Changing an antibody against Tankyrase 2

The target, Tankyrase 2: MDLWQFTPLHEAASKNRVEVCSLLLSYGADPTLLNCHNKSAIDLAPTPQLKERLAYEFKGHSLLQAAREADVTRIKKHLSLEMVNFKHPQTHETALVMFQI

The starting antibody Fv, with each chain numbered sequentially: VH: QVQLVQSGAEVKKPGASVKVSCRASGYTSIGGYVSWVRQAPGQGLEWMGWILEVFGSPDYSQKLQGRVTMTTDTSTNTVYMELRTLQSDDTAVYYCARTAPSSDYPYYGNRMGVWGQGTTVTVSS VL: DVVMTQSPLSLPVTLGQPASISCRSSQSLLDSDGDTFLNWFQQGPGQSPRRLIYKASDRASGVPDRFSGSGSGTDFTLKISRVEAEDVGVYYCMQTWMYPLTFGGGTKVEIK

Modelled complex:
């Protein structure tokens, strides 16, 4: 097996493995990290749909983490029309549920 | 409400470059695409490329690869398109267009839902 | 590149009558989730384009219900059930499936 100094997210993205990317993002994978060729997982994604999903879910998980920590300042930073109803792709929980209000 | 305001018209000589700005208002970005599309006089629409806002991940049409650079400035909600080595056939109206805001996933079905007013670039000797 | 072919190139129409515009792609625009990456735009004289239809059949916000889109895979149709004077302009289909994104050549709709 050839090692190309890619993160697991780089490889999943380059192979268009959408559900694997979603799972890796839910465990805190960072799609902006650059590999040895200065390419992020977003850069390597072969479709605009996967690029947008990587961006969307990365921002969504940032919001969910801020909600788990009850960090109102970070929640305000990450909220938007596009994010307000973000659901964890596996558990379907929203920021509101995680904030425990 | 998202509005896209582009920089003003430009007249350039062959060999020069042009940098067109596209500023969004009423906008909270999650890293959606902003496209640049041009239209030569009397002709159809040509996609030049796009960039993910926030993440700065551009993709360019092969025709323009090497001559075009797209960048973002998230502090001002502005996207830039620079076209270098201008020739007379680069005379066109240049549009920016972005994903319309939506709370519904998948949001990428809303691509190019909001358009700027256009920027006329004239290349003449 | 995905080639988008529109027909007709020019479509003279009578007010109040139906109109139909065809778009064919050189590759399927259907993804594995059943979504179809085909958009329709209208550009009135001297105006910026505006989106009418996305995902082949979904109307954009504020678009009258006399506009409808249909088709999947490679063959797509935009219909106007009753043409109004404001419907003049050039109509473009566009695919967002693969790089580069590509437009059809346009269909000019004008009142005869």
């Amino acid at each position: 097996m050839d090692l190309w100094q890619f993160t697991p997210l780089h490889e999943a993205a380059s192979k268009n493995r959408v559900e694997v990317c979603s799972l890796l993002l839910s465990y805190g994978a960072d799609p902006t990290l650059l590999n040895c060729h200065n390419k992020s997982a977003i850069d390597l994604a072969p479709t605009p749909q996967l690029k947008e999903r990587l961006a969307y879910e990365f921002k969504g998980h940032s919001l969910l983490q801020a909600a788990r920590e009850a960090d109102v300042t970070r929640i305000k930073k990450h909220l938007s029309l596009e994010m307000v109803n973000f659901k964890h792709p596996q558990t379907h929980e929203t920021a509101l549920v995680m904030f425990q209000i | 409400q998202v509005q896209l305001v582009q920089s003003g018209a430009e007249v350039k000589k062959p060999g020069a470059s042009v940098k067109v700005s596209c500023r969004a208002s009423g906008y909270t970005s999650i890293g959606g695409y902003v496209s640049w599309v041009r239209q030569a006089p009397g002709q159809g629409l040509e996609w030049m490329g796009w960039i993910l806002e926030v993440f700065g991940s551009p993709d360019y049409s092969q025709k323009l690869q090497g001559r075009v650079t797209m960048t973002t400035d998230t502090s001002t909600n502005t996207v830039y398109m620079e076209l270098r080595t201008l020739q007379s056939d680069d005379t066109a109206v240049y549009y920016c267009a972005r994903t319309a805001p939506s709370s519904d996933y998948p949001y990428y079905g809303n691509r190019m839902g909001v358009w700027g007013q256009g920027t006329t670039v004239t290349v003449s000797s | 590149d995905v080639v988008m072919t529109q027909s007709p190139l020019s479509l003279p129409v009578t007010l109040g009558q139906p109109a139909s515009i065809s778009c064919r792609s050189s590759q399927s625009l259907l993804d594995s989730d059943g979504d179809t990456f085909l958009n329709w735009f209208q550009q009135g004289p001297g105006q910026s384009p505006r989106r009418l239809i996305y995902k082949a059949s979904d109307r954009a916000s504020g678009v009258p219900d006399r506009f409808s889109g249909s088709g999947s895979g490679t063959d797509f149709t935009l219909k106007i059930s009753r043409v109004e004077a404001e419907d003049v302009g050039v109509y473009y289909c566009m695919q967002t499936w693969m790089y580069p994104l590509t437009f059809g050549g346009g269909t000019k709709v004008e009142i005869k």

Every structure and binding outcome here was predicted by computer; nothing was measured.

The first mutant combined heavy-chain Thr28Tyr and Asp59Asn. Thr28 had grazed target Glu82, and Asp59 had formed a salt bridge with target Lys51. It was far inferior to the starting design by the score, and yielded no reliable pose. The missing charge or the added bulk could have been responsible.

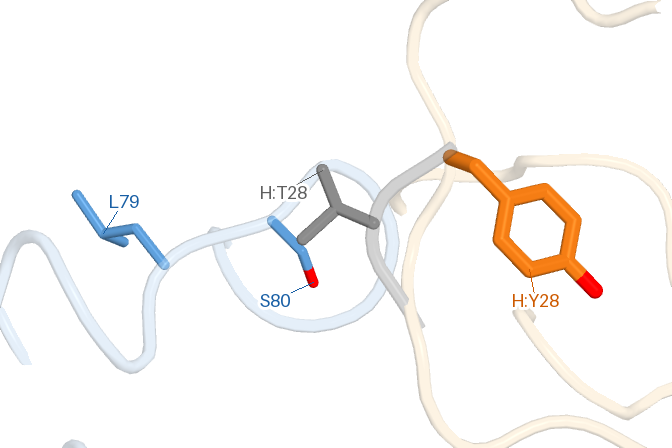
Heavy-chain Thr28Tyr, overlaid on the earlier pose near target Leu79 and Ser80, with the old side chain gray, the new one orange and the target blue. Each close-up shows one of several predicted models, with close polar atoms joined by dashes; the text follows the consensus of the predictions, so the two can differ.

Heavy-chain Ser102Gly stripped a CDR-H3 side chain that had brushed target Leu81 and Glu82. The swap was predicted to weaken binding, and the placement of the antibody became uncertain. Glycine may have left the loop too flexible.

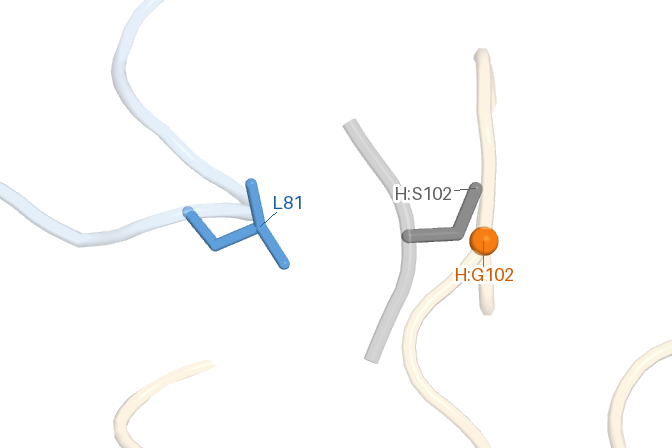
Heavy-chain Ser102Gly, overlaid on the earlier pose beside target Leu81.

Heavy-chain Val54Asp came paired with Ser103Thr. Val54 had lacked a stable contact, while Ser103 had rested on target Leu81. Superior by the score, this mutant became the current lead. Asp54 formed a salt bridge with target Lys59, Thr103 stayed on Leu81, and heavy-chain Tyr33 gained a hydrogen bond to the backbone of target Pro48. The new charge pair was a plausible cause, though neither swap was tested alone.

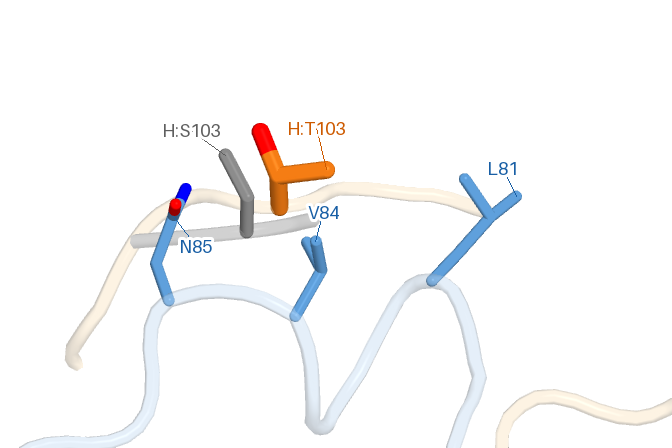
Heavy-chain Ser103Thr with target Leu81, Val84 and Asn85.

The next mutant carried heavy-chain Phe55Leu and Tyr108Lys. Phe55, in CDR-H2, had nestled among target Thr32, Ile42, Ala55, Phe58 and Lys59; Tyr108 had skimmed target Glu52. Predicted binding was about unchanged, so the current lead stayed. Leu55 reached only Ala55, and Lys108 found no lasting partner. New contacts from heavy-chain Ser102 to target Glu82 and heavy-chain Pro106 to target Tyr56 may have compensated.

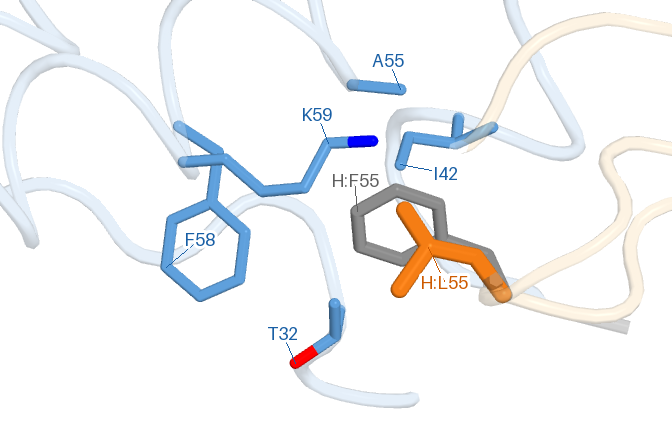
Heavy-chain Phe55Leu with target Thr32, Ile42, Ala55, Phe58 and Lys59.

Heavy-chain Ser102Ala, Tyr107Arg and Arg111Phe were joined with light-chain Tyr99His. Ser102 had lain at the edge of target Leu81 and Glu82. Tyr107 had leaned on target Glu52 and Tyr56 and hydrogen-bonded to the Glu52 backbone, Arg111 had paired with that glutamate's charge, and Tyr99 had covered target Thr47 and Pro48. This set was predicted to weaken binding sharply. Ala102 still grazed Glu82, Arg107 kept Tyr56, and Phe111 lay against target Pro48, Gln49 and Glu52, but His99 lost its hold. Removing the polar partners of Glu52 probably cost something, as may uncovering Thr47.

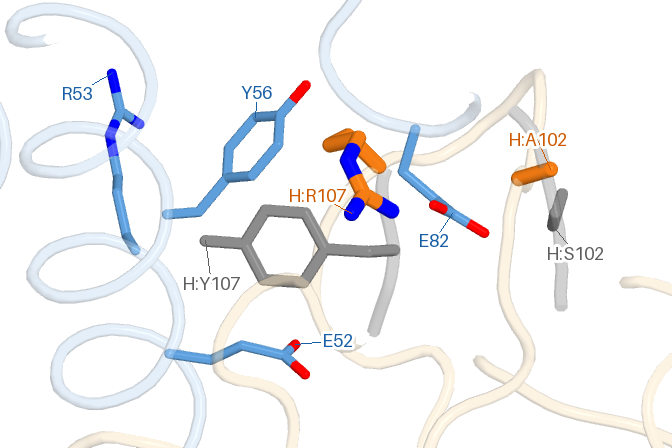
Heavy-chain Tyr107Arg and Ser102Ala with target Glu52, Arg53, Tyr56 and Glu82.

Heavy-chain Leu52Arg and Asp59Gly both altered neighbors of target Lys51, which the leucine had pressed against and the aspartate had salt-bridged. The mutant was inferior by the score. It adopted a different pose, with Arg52 bridging to target Asp30 and Gly59 just reaching target Met1 and Leu3. Trading a negative charge for a positive one beside a lysine likely disfavored the original fit.

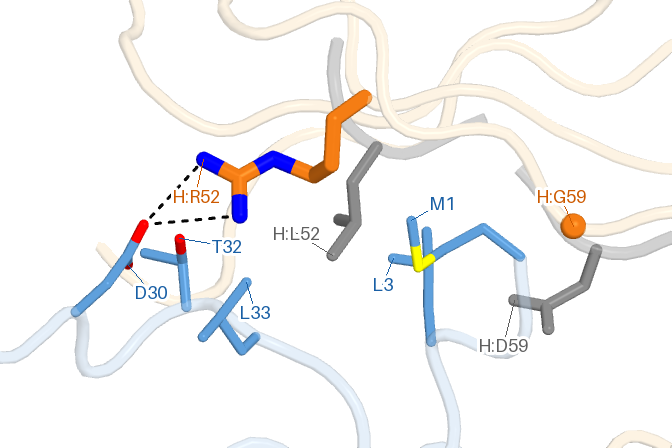
Heavy-chain Leu52Arg and Asp59Gly with target Met1, Leu3, Asp30, Thr32 and Leu33, the earlier antibody overlaid on the mutant's pose.

Another mutant combined heavy-chain Tyr33Phe and Ser102Thr with light-chain Leu30Val and Trp97Asp. Tyr33 had bonded to the target Pro48 backbone and lain across target Lys51 and Glu52. Ser102 had brushed target Leu81 and Glu82, Trp97 had brushed target Pro48 and Gln49, and Leu30 had no regular partner. Together the swaps were predicted to strengthen binding, and all entered the current lead. Phe33 packed against Pro48, Lys51 and Glu52 without the hydroxyl, and Asp97 hydrogen-bonded to Gln49; Thr102 and Val30 touched little or nothing. A small polar group may have suited the glutamine better than a bulky indole, but the credit could not be divided.

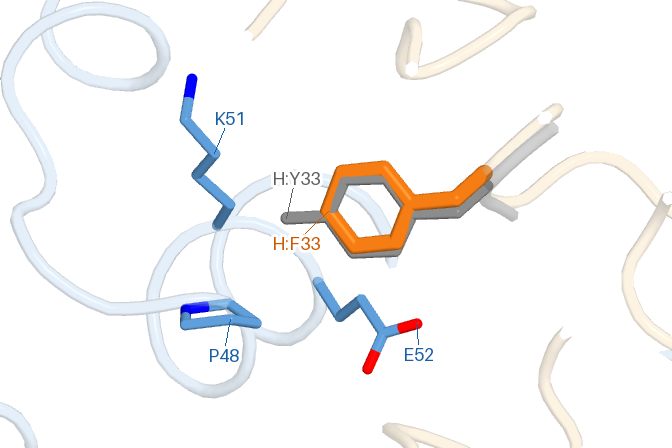
Heavy-chain Tyr33Phe with target Pro48, Lys51 and Glu52.

Light-chain Phe37Trp enlarged a ring that had sat against target Gln49. The score hardly moved, and the swap was not kept. Trp37 made the same contact, while heavy-chain Phe33 slipped off target Pro48. Extra aromatic surface apparently offered little here.

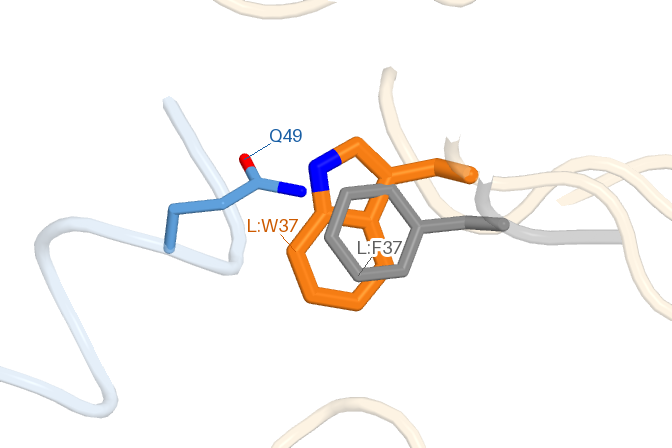
Light-chain Phe37Trp beside target Gln49.

Light-chain Phe37Arg and Asp97Pro replaced, respectively, that ring and the aspartate bonded to target Gln49. The result was inferior to the current lead by the score. Pro97 still hydrogen-bonded to Gln49 through its backbone, but Arg37 made no persistent contact. Losing the aromatic cover was one possible reason; a stiffened CDR-L3 was another.

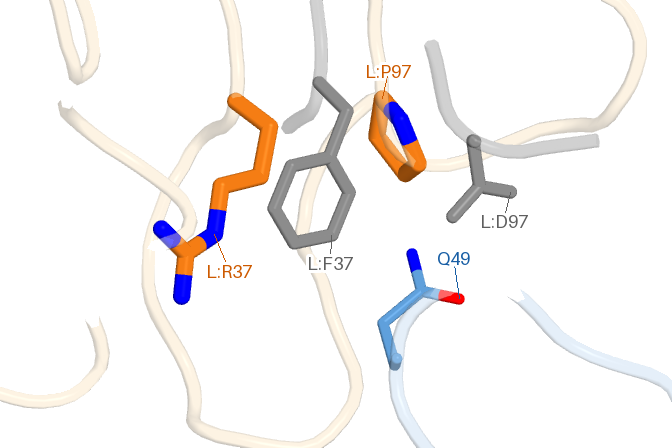
Light-chain Asp97Pro and Phe37Arg around target Gln49.

Heavy-chain Pro101Gly removed a proline that had only just met target Leu81. Predicted binding held level, and the current lead remained. Gly101 made no stable contact and heavy-chain Tyr107 left target Tyr56, suggesting that neither interaction was essential.

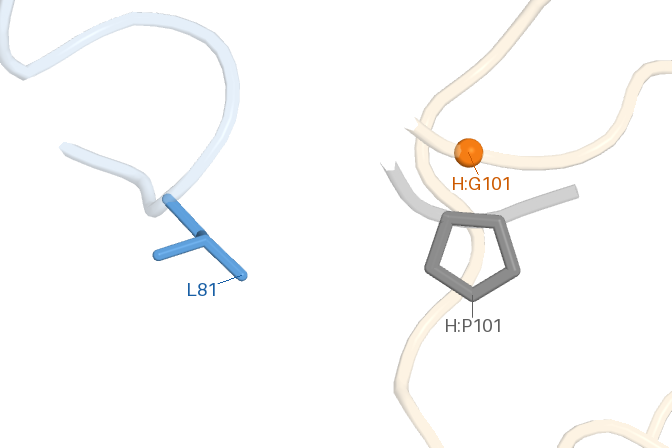
Heavy-chain Pro101Gly near target Leu81.

Heavy-chain Ile30Glu was tried with Asp54Pro. Ile30 had skirted target Lys59, Leu81 and Glu82; Asp54 had salt-bridged Lys59 while sitting near the like charge of Glu82. The mutant scored about the same and was set aside. Pro54 had no steady partner, but the Glu30 backbone bonded to Lys59, and heavy-chain Tyr27 engaged Leu81 and Glu82. These gains, with relief of the repulsion, may have offset the lost bridge.

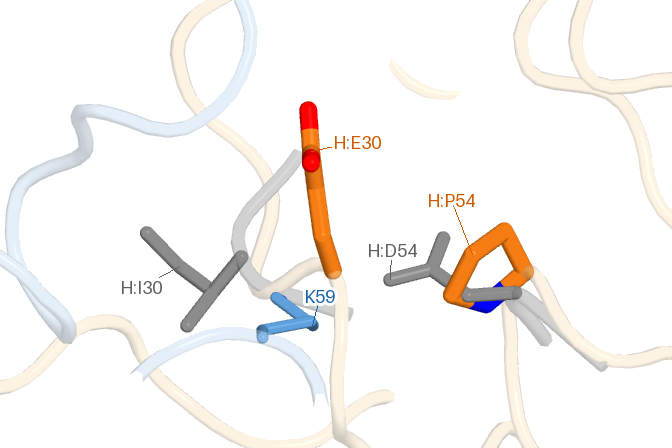
Heavy-chain Ile30Glu and Asp54Pro near target Lys59, the earlier antibody overlaid on the mutant's pose.

Heavy-chain Thr102Asn and Tyr107Ile changed a threonine that had grazed target Leu81 and a tyrosine that had rested on target Tyr56. The score was much as before, and neither swap was retained. Asn102 lightly touched target Glu82 and Ile107 lost contact, again implying that the ring at 107 was dispensable.

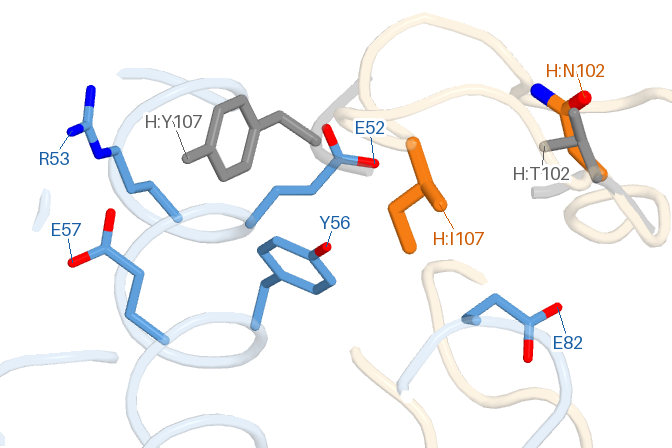
Heavy-chain Tyr107Ile and Thr102Asn with target Glu52, Arg53, Tyr56, Glu57 and Glu82.

Heavy-chain Ile30Thr, Leu52Ile, Phe55Gly and Tyr108Ile came together. Ile30 had been marginal near target Lys59, Leu81 and Glu82, Leu52 had met target Ala55, Phe55 had filled the patch around target Ile42 and Phe58, and Tyr108 had lain on target Gln49. The mutant was predicted to weaken binding greatly, and no trustworthy pose emerged. Emptying the largely hydrophobic patch was the likeliest cause, although the other swaps may have contributed.

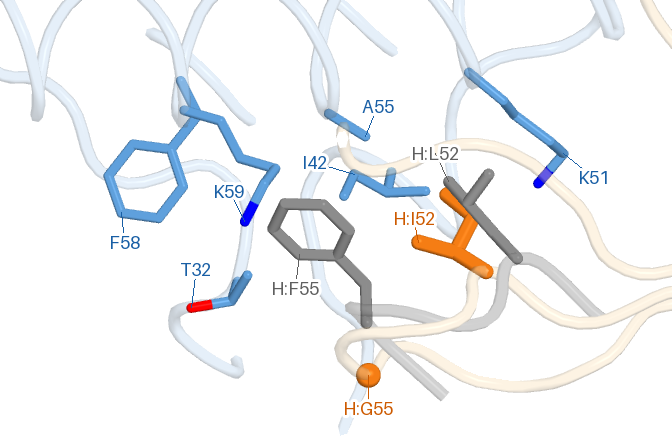
Heavy-chain Phe55Gly and Leu52Ile with target Thr32, Ile42, Lys51, Ala55, Phe58 and Lys59.

Heavy-chain Phe55Leu returned at the same patch, now with Trp50Arg, whose tryptophan had packed against target Pro48. This pairing was inferior by the score. Leu55 retained target Thr32, Ala55 and Lys59, while Arg50 merely brushed target Lys51. Hydrogen bonds from heavy-chain Ser57 to Lys51 and light-chain Asp97 to target Gln49 disappeared. Since leucine had been tolerated earlier, suspicion fell on Arg50, which gave up the proline contact and brought positive charge near a lysine.

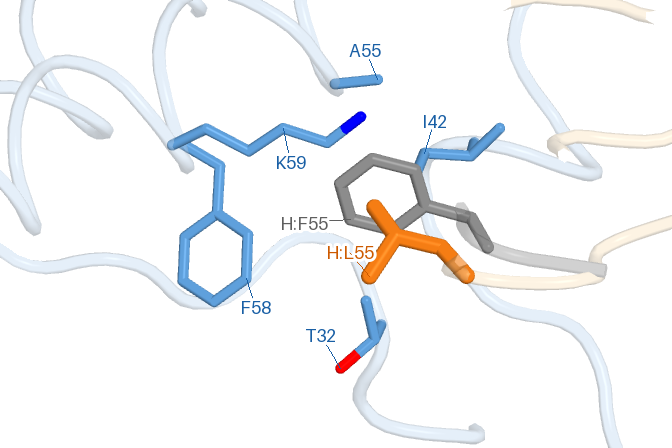
Heavy-chain Phe55Leu amid target Thr32, Ile42, Ala55, Phe58 and Lys59.

Heavy-chain Phe55Tyr added a hydroxyl to the ring in that patch, and Tyr107Arg replaced the ring on target Tyr56. Predicted binding was essentially unaltered, leaving the current lead in place. Tyr55 kept the phenylalanine's contacts except target Lys59, and Arg107 only skimmed target Glu52. The patch seemed to accept either ring, and Arg107 looked an unlikely sole cause of the earlier steep drop.

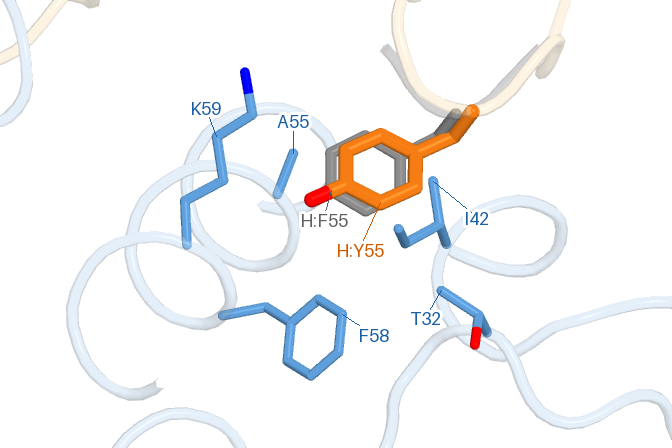
Heavy-chain Phe55Tyr with target Thr32, Ile42, Ala55, Phe58 and Lys59.

Light-chain Asp58Asn neutralized a CDR-L2 residue with no consistent target contact. It proved superior by the score and was adopted. Asn58 also stayed clear of the target. Elsewhere, heavy-chain Asp54 packed against target Lys59, and heavy-chain Tyr105 reached target Phe86 and the Lys87 backbone, while heavy-chain Phe33 lost target Pro48 and light-chain Asp97 lost its bond to target Gln49. The contacts did not explain how the swap helped.

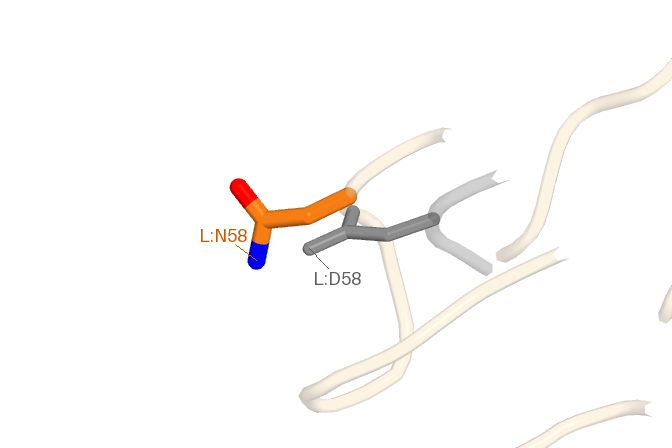
Light-chain Asp58Asn, with no target residue near enough to be drawn.

That mutant was the best overall, far superior to the start by the score and with a confidently modelled interface. It carried heavy-chain Tyr33Phe, Val54Asp, Ser102Thr and Ser103Thr, and light-chain Leu30Val, Trp97Asp and Asp58Asn.

Its sequence: VH: QVQLVQSGAEVKKPGASVKVSCRASGYTSIGGFVSWVRQAPGQGLEWMGWILEDFGSPDYSQKLQGRVTMTTDTSTNTVYMELRTLQSDDTAVYYCARTAPTTDYPYYGNRMGVWGQGTTVTVSS VL: DVVMTQSPLSLPVTLGQPASISCRSSQSLVDSDGDTFLNWFQQGPGQSPRRLIYKASNRASGVPDRFSGSGSGTDFTLKISRVEAEDVGVYYCMQTDMYPLTFGGGTKVEIK

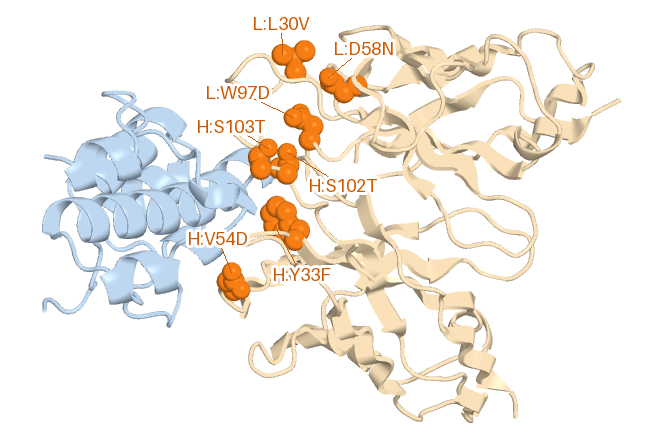
The final complex, with the target pale blue, the antibody pale orange and side chains that differ from the start as orange spheres.

Although most swaps were tested in groups, the predictions favored a consistent pattern. Target Ile42, Ala55 and Phe58 called for a sizeable hydrophobic side chain at heavy-chain 55, with phenylalanine or tyrosine giving the fullest cover. Target Pro48 suited aromatic rings at heavy-chain 50 and light-chain 99. Target Lys51 and Glu52 were best served by opposite charges, heavy-chain Asp59 and Arg111, alongside packing from heavy-chain Phe33 and Leu52. Heavy-chain Asp54 offered a replaceable partner for target Lys59, and target Gln49 accepted polar light-chain neighbors with an aromatic residue at 37. Heavy-chain Tyr27, Thr103 and Tyr105 extended the modelled interface over target Leu81 to Lys87, while heavy-chain 101 and 107 were forgiving. The predictions argued against glycine at heavy-chain 55 or 102, arginine near target Lys51, and removing the charged partners of Lys51 or Glu52.